Interviewer: What chemical problem does this site pose?

Designer: The target, a leucine-rich repeat-containing N-terminal plant-type domain-containing protein from flowering plants, presents a strand edge flanked by loops. A binder must satisfy exposed backbone groups while accommodating both greasy and charged side chains. Every structure and binding effect discussed here is a computational prediction, not a measurement.

Interviewer: The target sequence is: MRKHHKKLVLALLSLVAVVFSATDPNDFAILQAFRGGLENPELLEWPANDDDPCGQSWKHVFCSGLRVAQIQVQNMSLKGVLPQNLNQLTKLQRLGLQKNQFTGALPSLSGLSELQSVYLDANQFD

The starting minibinder, our first baseline, is: MDLMDLLKDRISELLEENAELMNKINLEFKEENGKAYVELYFPEEYVEYVVEELRKRGIDASYQRTDYENSSDGEDYVVIVAYKRV

Structure prediction before any mutation:
């Protein structure tokens, strides 16, 4: 057996493990929409080339397993609009948006069966 | 649809129709003894308005001043406990 063949197999297994260790892709897509609605998304300090919000690199995001459970962005001078499909984060428990400059409509809260708290005060919703 | 989901729907509708209140409100959804309710935290000046808007949507509310909470901007808030009577 050739030494390069065994190294290639081990490298493929390692690559596969990295690729499959990820947040629910629908939750990831919704967080990308959240970022995309902001005028100043750099303040989130979310990595540009990472697809795993539950992997600890996405500040202000907290997970239960591989599902987004909390978004805590209070008092961050954020400006922009929220994605109207935010309620498809169906495991969301806590939403802390207070003391920012969010504008536009609040997304529907329907379907958020695990939602426990929503903090909205000191914003610019309309 | 269970009572908690119904309550979330009615509160969502209320907020969508009053942007001024939306910017001065915080919510805690709770379930105790199998009963769903929401605690609404907002400035006392809105109490009469909020209670009437909830009533229009079939939601009972009781004014509860026992848990006085500050807002994130330093304004004093009150607590209203709202629930859907079966």
């Amino acid at each position: 057996m050739r030494k390069h063949h065994k190294k290639l197999v081990l490298a493929l297994l390692s690559l596969v493990a990295v690729v499959f260790s990820a947040t629910d892709p629908n939750d990831f897509a919704i967080l990308q929409a959240f970022r995309g609605g902001l005028e100043n998304p750099e303040l989130l300090e979310w990595p540009a080339n990472d697809d795993d919000p539950c992997g600890q690199s996405w500040k202000h995001v907290f997970c239960s397993g591989l599902r987004v459970a909390q978004i805590q962005v209070q008092n961050m001078s954020l400006k922009g609009v929220l994605p109207q499909n935010l309620n498809q984060l169906t495991k969301l428990q806590r939403l802390g948006l207070q003391k920012n400059q969010f504008t536009g409509a609040l997304p529907s809260l329907s379907g958020l069966s695990e939602l426990q708290s929503v903090y909205l005060d000191a914003n610019q919703f309309d | 649809m269970d009572l908690m989901d119904l309550l979330k729907d009615r509160i969502s509708e209320l907020l969508e129709e009053n942007a001024e209140l939306m910017n001065k409100i915080n919510l805690e959804f709770k379930e105790e003894n199998g009963k769903a309710y929401v605690e609404l935290y907002f400035p006392e000046e809105y109490v009469e308005y909020v209670v009437e808007e909830l009533r229009k949507r079939g939601i009972d509310a009781s004014y509860q001043r026992t848990d006085y909470e500050n807002s994130s901007d330093g304004e004093d808030y009150v607590v209203i406990v709202a629930y859907k009577r079966v």

How do they meet?

Designer: The binder's first strand pairs with the target's backbone from Gln116 to Asp121, with two helices and a loop alongside. Throughout, residues numbered above 90 are the target's and the rest are the binder's.

Interviewer: The first round tries Asn23→His and Glu28→Leu. What do those residues do?

Designer: Asn23, in the second helix, hydrogen-bonds to the backbone of Ala122, Gln124 and Phe125, while the strand residue Glu28 bonds to Tyr119. The calculation strongly disfavors the pair. No reliable binding mode emerges. Histidine may not reproduce the amide's geometry, and leucine's side chain cannot hydrogen-bond.

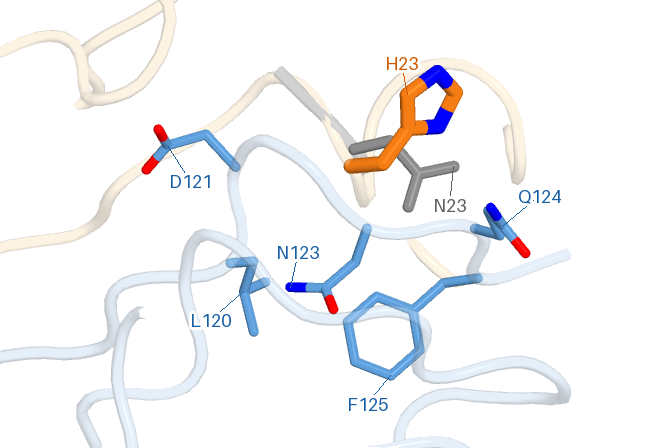
Asn23→His near the target's Asn123, Gln124 and Phe125, with the old side chain gray, the new one orange and target residues blue. Dashes in these pictures mark polar contacts in a single prediction; the description keeps to bonds found in a majority of the models.

Interviewer: What about Ala19→Val, Lys24→Met and Ile25→Arg?

Designer: Ala19 rests against Asp126. In the loop before the strand, Lys24 grazes Asp121 and Ile25 pairs backbones with Leu120 and Asp121. This set is heavily disfavored, and the binder's placement becomes uncertain. Arginine may suit the neighborhood of Leu120 poorly, though any of the three could be responsible.

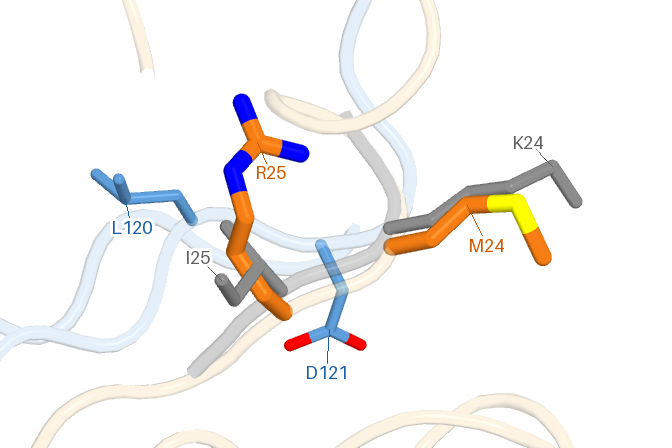
Ile25→Arg and Lys24→Met beside the target's Leu120 and Asp121.

Interviewer: And Met22→Phe, Glu28→Ile and Ser71→Gly?

Designer: Met22 lies against Leu106 and Phe125, Glu28 holds Tyr119, and Ser71 only brushes Asp121. The result is strongly disfavored. Phe22 keeps methionine's partners, but Ile28 hardly reaches the target and Ile25 loses its backbone bond to Asp121, suggesting looser strand pairing.

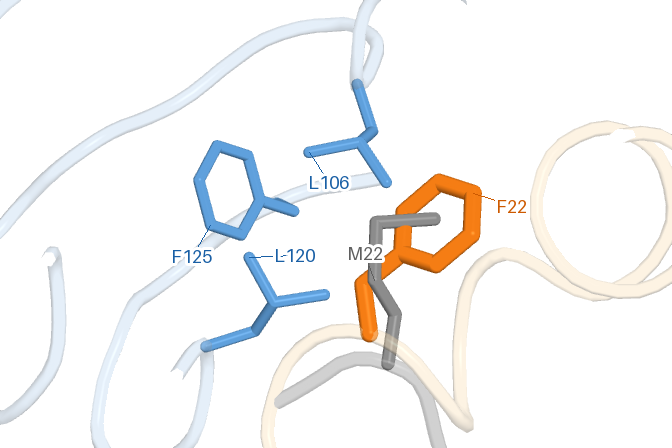
Met22→Phe with the target's Leu106, Leu120 and Phe125.

Interviewer: How do Asp5→Ser, Lys8→Asp and Ala19→Gly fare?

Designer: In the first helix, Asp5 skims Ser113, while Lys8 touches Leu115 and bonds to its backbone and that of Leu112. Ala19 meets Asp126. The calculation disfavors these by a wide margin. Ser5 and Asp8 make no lasting contact, Gly19 makes little, and Asp9 and Ser12 lose their hydrogen bonds. A short carboxylate probably fits badly among leucines and backbone carbonyls.

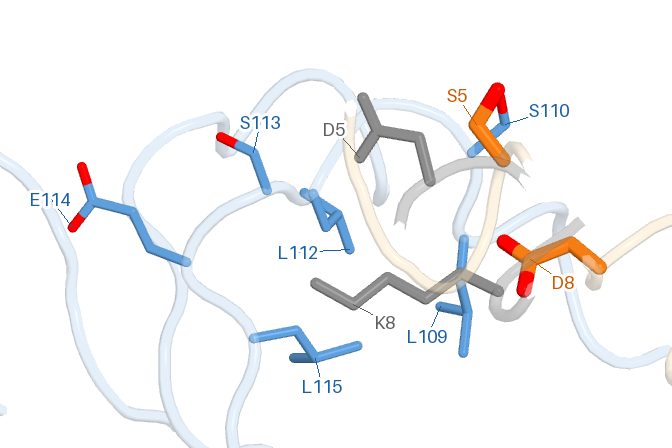
Lys8→Asp and Asp5→Ser facing the target's Leu109, Leu112, Ser113 and Leu115.

Interviewer: Next come Ile25→Leu, Asn26→Gln and Phe29→Tyr.

Designer: Ile25 pairs with the target's backbone, Asn26 bonds to Leu120 and Asp121, and Phe29 sits against Leu115 and Gln116. The calculation is essentially indifferent, so the baseline stays. These conservative substitutions keep most of their contacts. Glu16 gains a bond to Ser108, perhaps offsetting those lost by Lys8, Asp9 and Ser12.

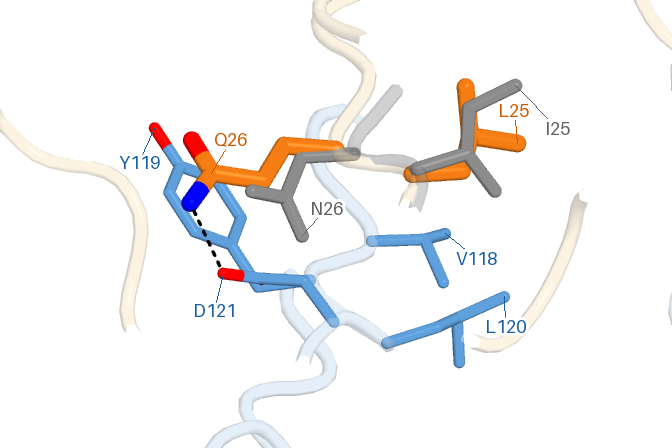
Asn26→Gln and Ile25→Leu along the target's Val118 to Asp121.

Interviewer: What happens with Glu16→Asp, Met22→Phe and Glu28→His?

Designer: Glu16 just reaches Ser108, Met22 covers Leu106 and Phe125, and Glu28 bonds to Tyr119. The combination is sharply disfavored. Asp16 loses contact, and His28 bonds to Ser117 instead. Both Phe22 designs lose the Ile25 backbone bond to Asp121, so the rigid ring may displace the strand, but both also alter position 28.

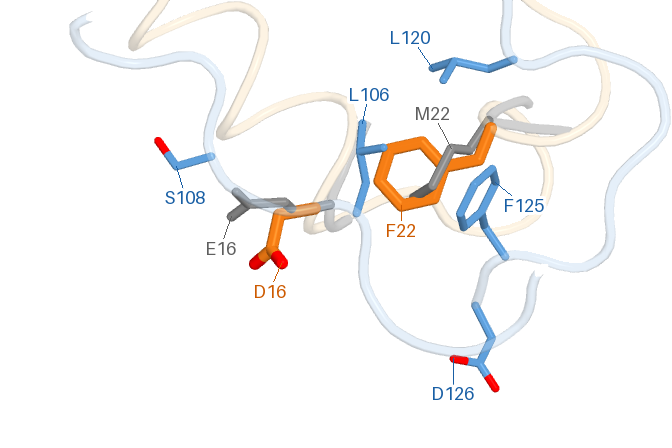
Met22→Phe and Glu16→Asp near the target's Leu106, Ser108 and Phe125.

Interviewer: And Met22→Gln with Phe29→Ser?

Designer: Both original side chains meet hydrophobic partners: Leu106 and Phe125 for Met22, Leu115 for Phe29. The calculation comes out strongly against this pair. Gln22 keeps the same neighbors and Ser29 bonds to the Leu115 backbone, but polar groups presumably cover these greasy patches less well.

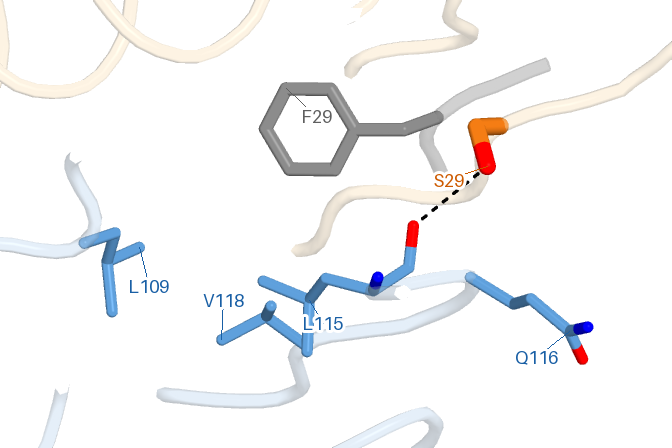
Phe29→Ser beside the target's Leu115, Gln116 and Val118.

Interviewer: What of Glu28→Ala and Tyr77→Trp?

Designer: Glu28 hydrogen-bonds to Tyr119, and Tyr77, on the fifth strand, to Asp121. The round is disfavored. Ala28 scarcely touches the target, Trp77 contacts Asp121 without bonding, and Ser12 and Ser72 also lose bonds. Every design replacing Glu28 has fared worse, which hints that it matters, though it never changes alone.

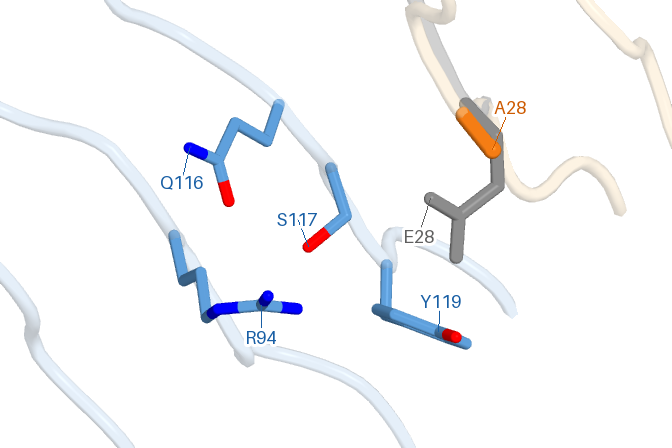
Glu28→Ala opposite the target's Gln116, Ser117 and Tyr119.

Interviewer: Now take Lys24→Ser, Ser72→Ala and Ile80→Val.

Designer: Lys24 is marginal to the interface and Ile80 is outside it. The loop residue Ser72 touches Gln98 and Lys99 and bonds to Asp121 through both backbone and side chain. The calculation disfavors the set. Ala72 retains only Lys99, and Glu28, Phe29 and Tyr77 each lose a contact. The loop may have shifted, but the cause is not isolated.

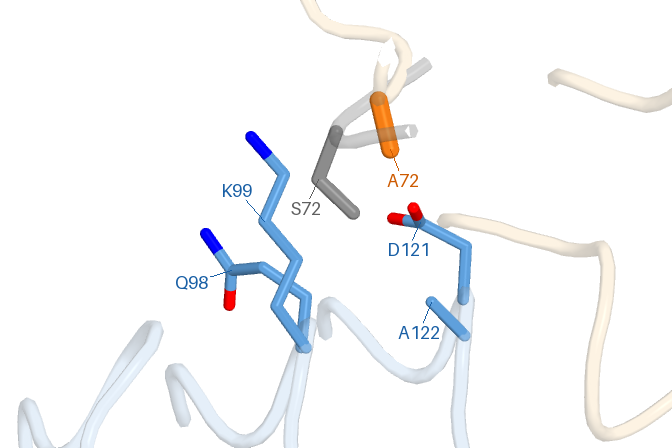
Ser72→Ala among the target's Gln98, Lys99 and Asp121.

Interviewer: What about Lys8→Leu, Ser12→Gly and Leu27→Gln?

Designer: Lys8 bonds to the backbone of Leu112 and Leu115, Ser12 to that of Leu109, and Leu27 pairs with and leans on Val118. Together the substitutions are heavily disfavored, leaving no trustworthy docked arrangement. Glycine may weaken the helix, and glutamine puts a polar group against valine.

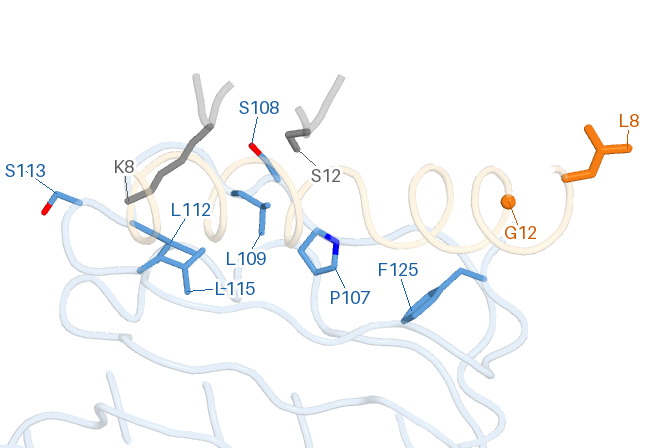
Lys8→Leu and Ser12→Gly, overlaid on the earlier design's pose, near the target's Leu109, Leu112 and Leu115.

Interviewer: And Ser12→Ala with Asp73→Lys?

Designer: Ser12 bonds to the Leu109 backbone, while Asp73 sits in a loop near the like-charged Asp121. The calculation strongly disfavors the change. Neither new residue holds a contact, and Tyr77 leaves Asp121. Losing the serine hydroxyl may be costly, and lysine could trade one repulsion for another with Lys99.

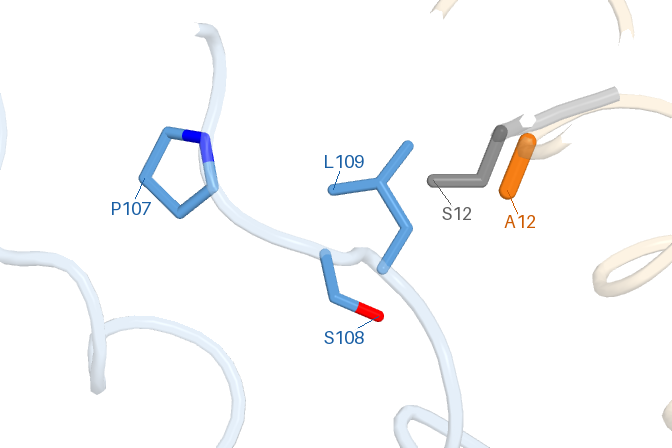
Ser12→Ala next to the target's Pro107, Ser108 and Leu109.

Interviewer: How do Lys8→Ile and Asn26→Arg fare?

Designer: Lys8 bonds to the loop backbone at Leu112 and Leu115, and Asn26 touches Tyr119 and bonds to Leu120 and Asp121. This pair is favored by the calculation and becomes the baseline. Ile8 settles against Leu109, and Arg26 forms a salt bridge with Asp121 while still touching Tyr119. Asp5 gains a bond to Ser113 and Ile25 contacts Leu120, although Tyr77 loses its hydrogen bond. Hydrophobic contact and charge pairing could both contribute. Leucine at position 8 may earlier have been undone by its companions.

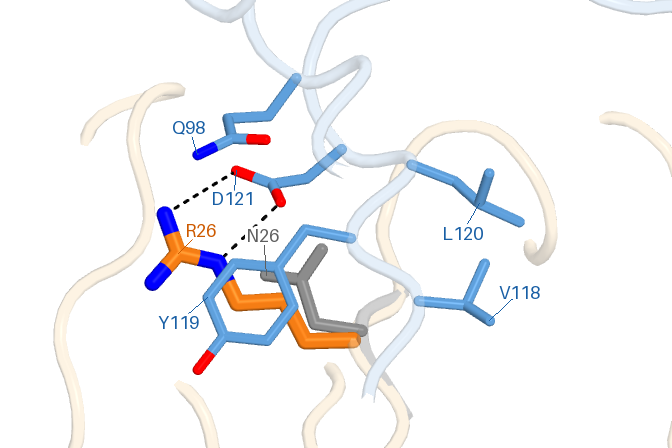
Asn26→Arg beside the target's Tyr119 and Asp121.

Interviewer: From that baseline, what about Leu15→Phe, Arg26→Lys and Leu27→Phe?

Designer: Leu15, in the first helix, touches Leu106, Arg26 bridges to Asp121, and Leu27 meets Val118. The trio is strongly disfavored. Lys26 keeps the salt bridge, so that alone is insufficient. Phe15 loses contact, Phe27 extends to Leu109, and Asp5 and Ser12 each lose an interaction, as though the larger rings push the helix away.

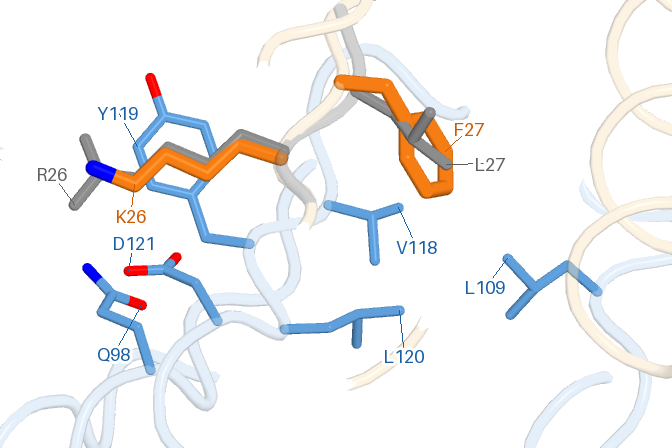
Leu27→Phe and Arg26→Lys with the target's Leu109, Val118, Tyr119 and Asp121.

Interviewer: And Val51→Leu, Glu69→Met and Ser72→Ala?

Designer: Val51, in the third helix, and Glu69, on the fourth strand, have no stable target contact. Ser72 touches Gln98 and Lys99 and bonds to Asp121. The calculation favors this set, so it joins the baseline. Met69 lies against Tyr119, a good partner for its flexible, nonpolar chain, and Asp73 forms a salt bridge with Lys99. Leu51 stays off the interface. This time Ala72 keeps Gln98 and the backbone bond to Asp121, so its effect seems to depend on context.

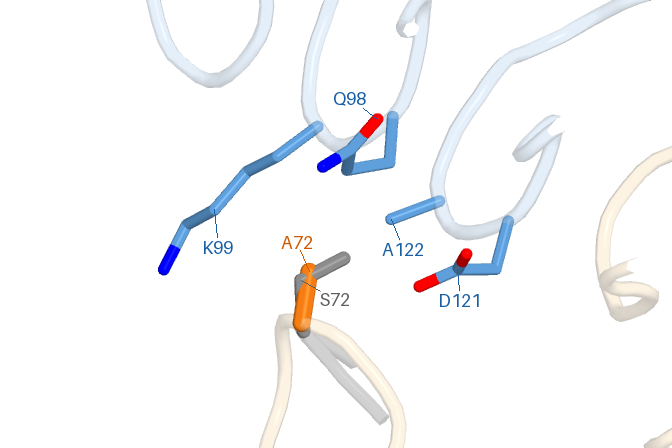
Ser72→Ala with the target's Gln98, Lys99, Asp121 and Ala122.

Interviewer: What happens with Lys24→Ser, Ile25→Val and Asp73→Met?

Designer: Lys24 brushes Asp121, Ile25 pairs with the backbone and touches Leu120, and Asp73 bridges to Lys99. These are disfavored relative to the baseline. Ser24 and Val25 preserve the old contacts, but Met73 exchanges the salt bridge for contact with Asp121. Met69 and Ala72 also lose interactions, suggesting that the bridge helps position this loop.

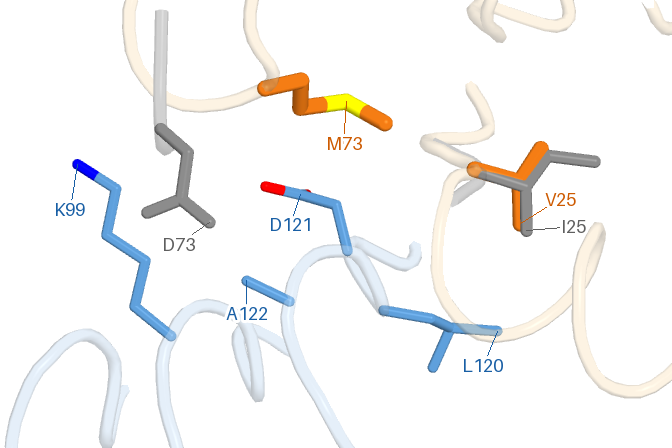
Ile25→Val and Asp73→Met near the target's Lys99, Leu120 and Asp121.

Interviewer: And Lys24→Tyr with Tyr77→Thr?

Designer: Lys24 only grazes Asp121, whereas Tyr77 rests against it. The calculation disfavors the pair. Tyr24 remains peripheral, Thr77 loses contact, and Met69 leaves Tyr119, despite gains around the helices. The ring at position 77 may support its neighbors, though tryptophan did not evidently serve as well.

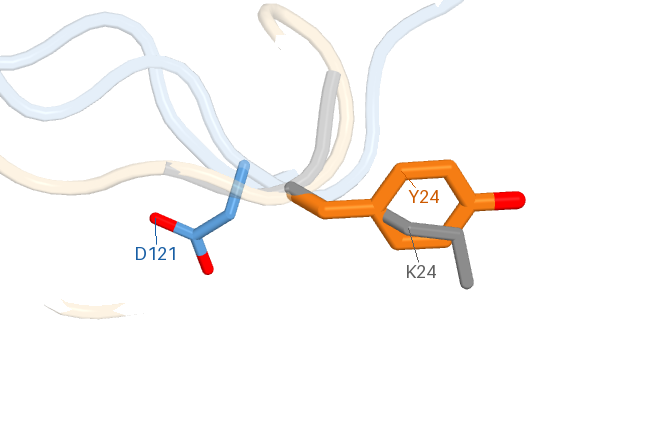
Lys24→Tyr beside the target's Asp121.

Interviewer: Which design is best overall?

Designer: The one carrying Lys8→Ile, Asn26→Arg, Val51→Leu, Glu69→Met and Ser72→Ala. It is favored over the start, and its interface is confidently predicted.

Its sequence is: MDLMDLLIDRISELLEENAELMNKIRLEFKEENGKAYVELYFPEEYVEYVLEELRKRGIDASYQRTDYMNSADGEDYVVIVAYKRV

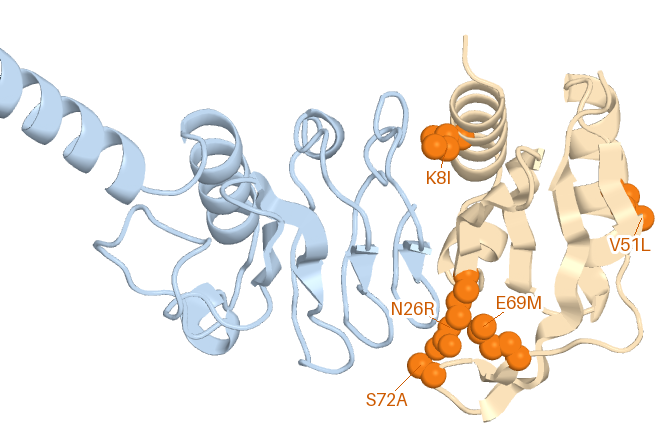
The final complex, with the target pale blue, the binder pale orange and side chains that differ from the start as orange spheres.

Interviewer: So what does this target want from a binder?

Designer: The predictions favor backbone pairing through binder positions 25, 27 and 29, with Asn23 bonding to the adjoining target loop. They favor nonpolar side chains on the hydrophobic face: Ile8 against Leu109, Met22 against Leu106 and Phe125, Ile25 against Leu120, Leu27 against Val118 and an aromatic ring at 29 against Leu115. Ser12 supplies a hydroxyl for the Leu109 backbone, and Glu28 and Met69 engage Tyr119. Charges pair Arg26 with Asp121 and Asp73 with Lys99, with Tyr77 alongside.

Since substitutions always come in groups, individual preferences remain inferences. Still, the predictions argue against aspartate at 8, glutamine at 22 or 27, serine at 29, phenylalanine at 15, 22 or 27, and giving up the polar side chains of Ser12, Asn23, Glu28 or Asp73.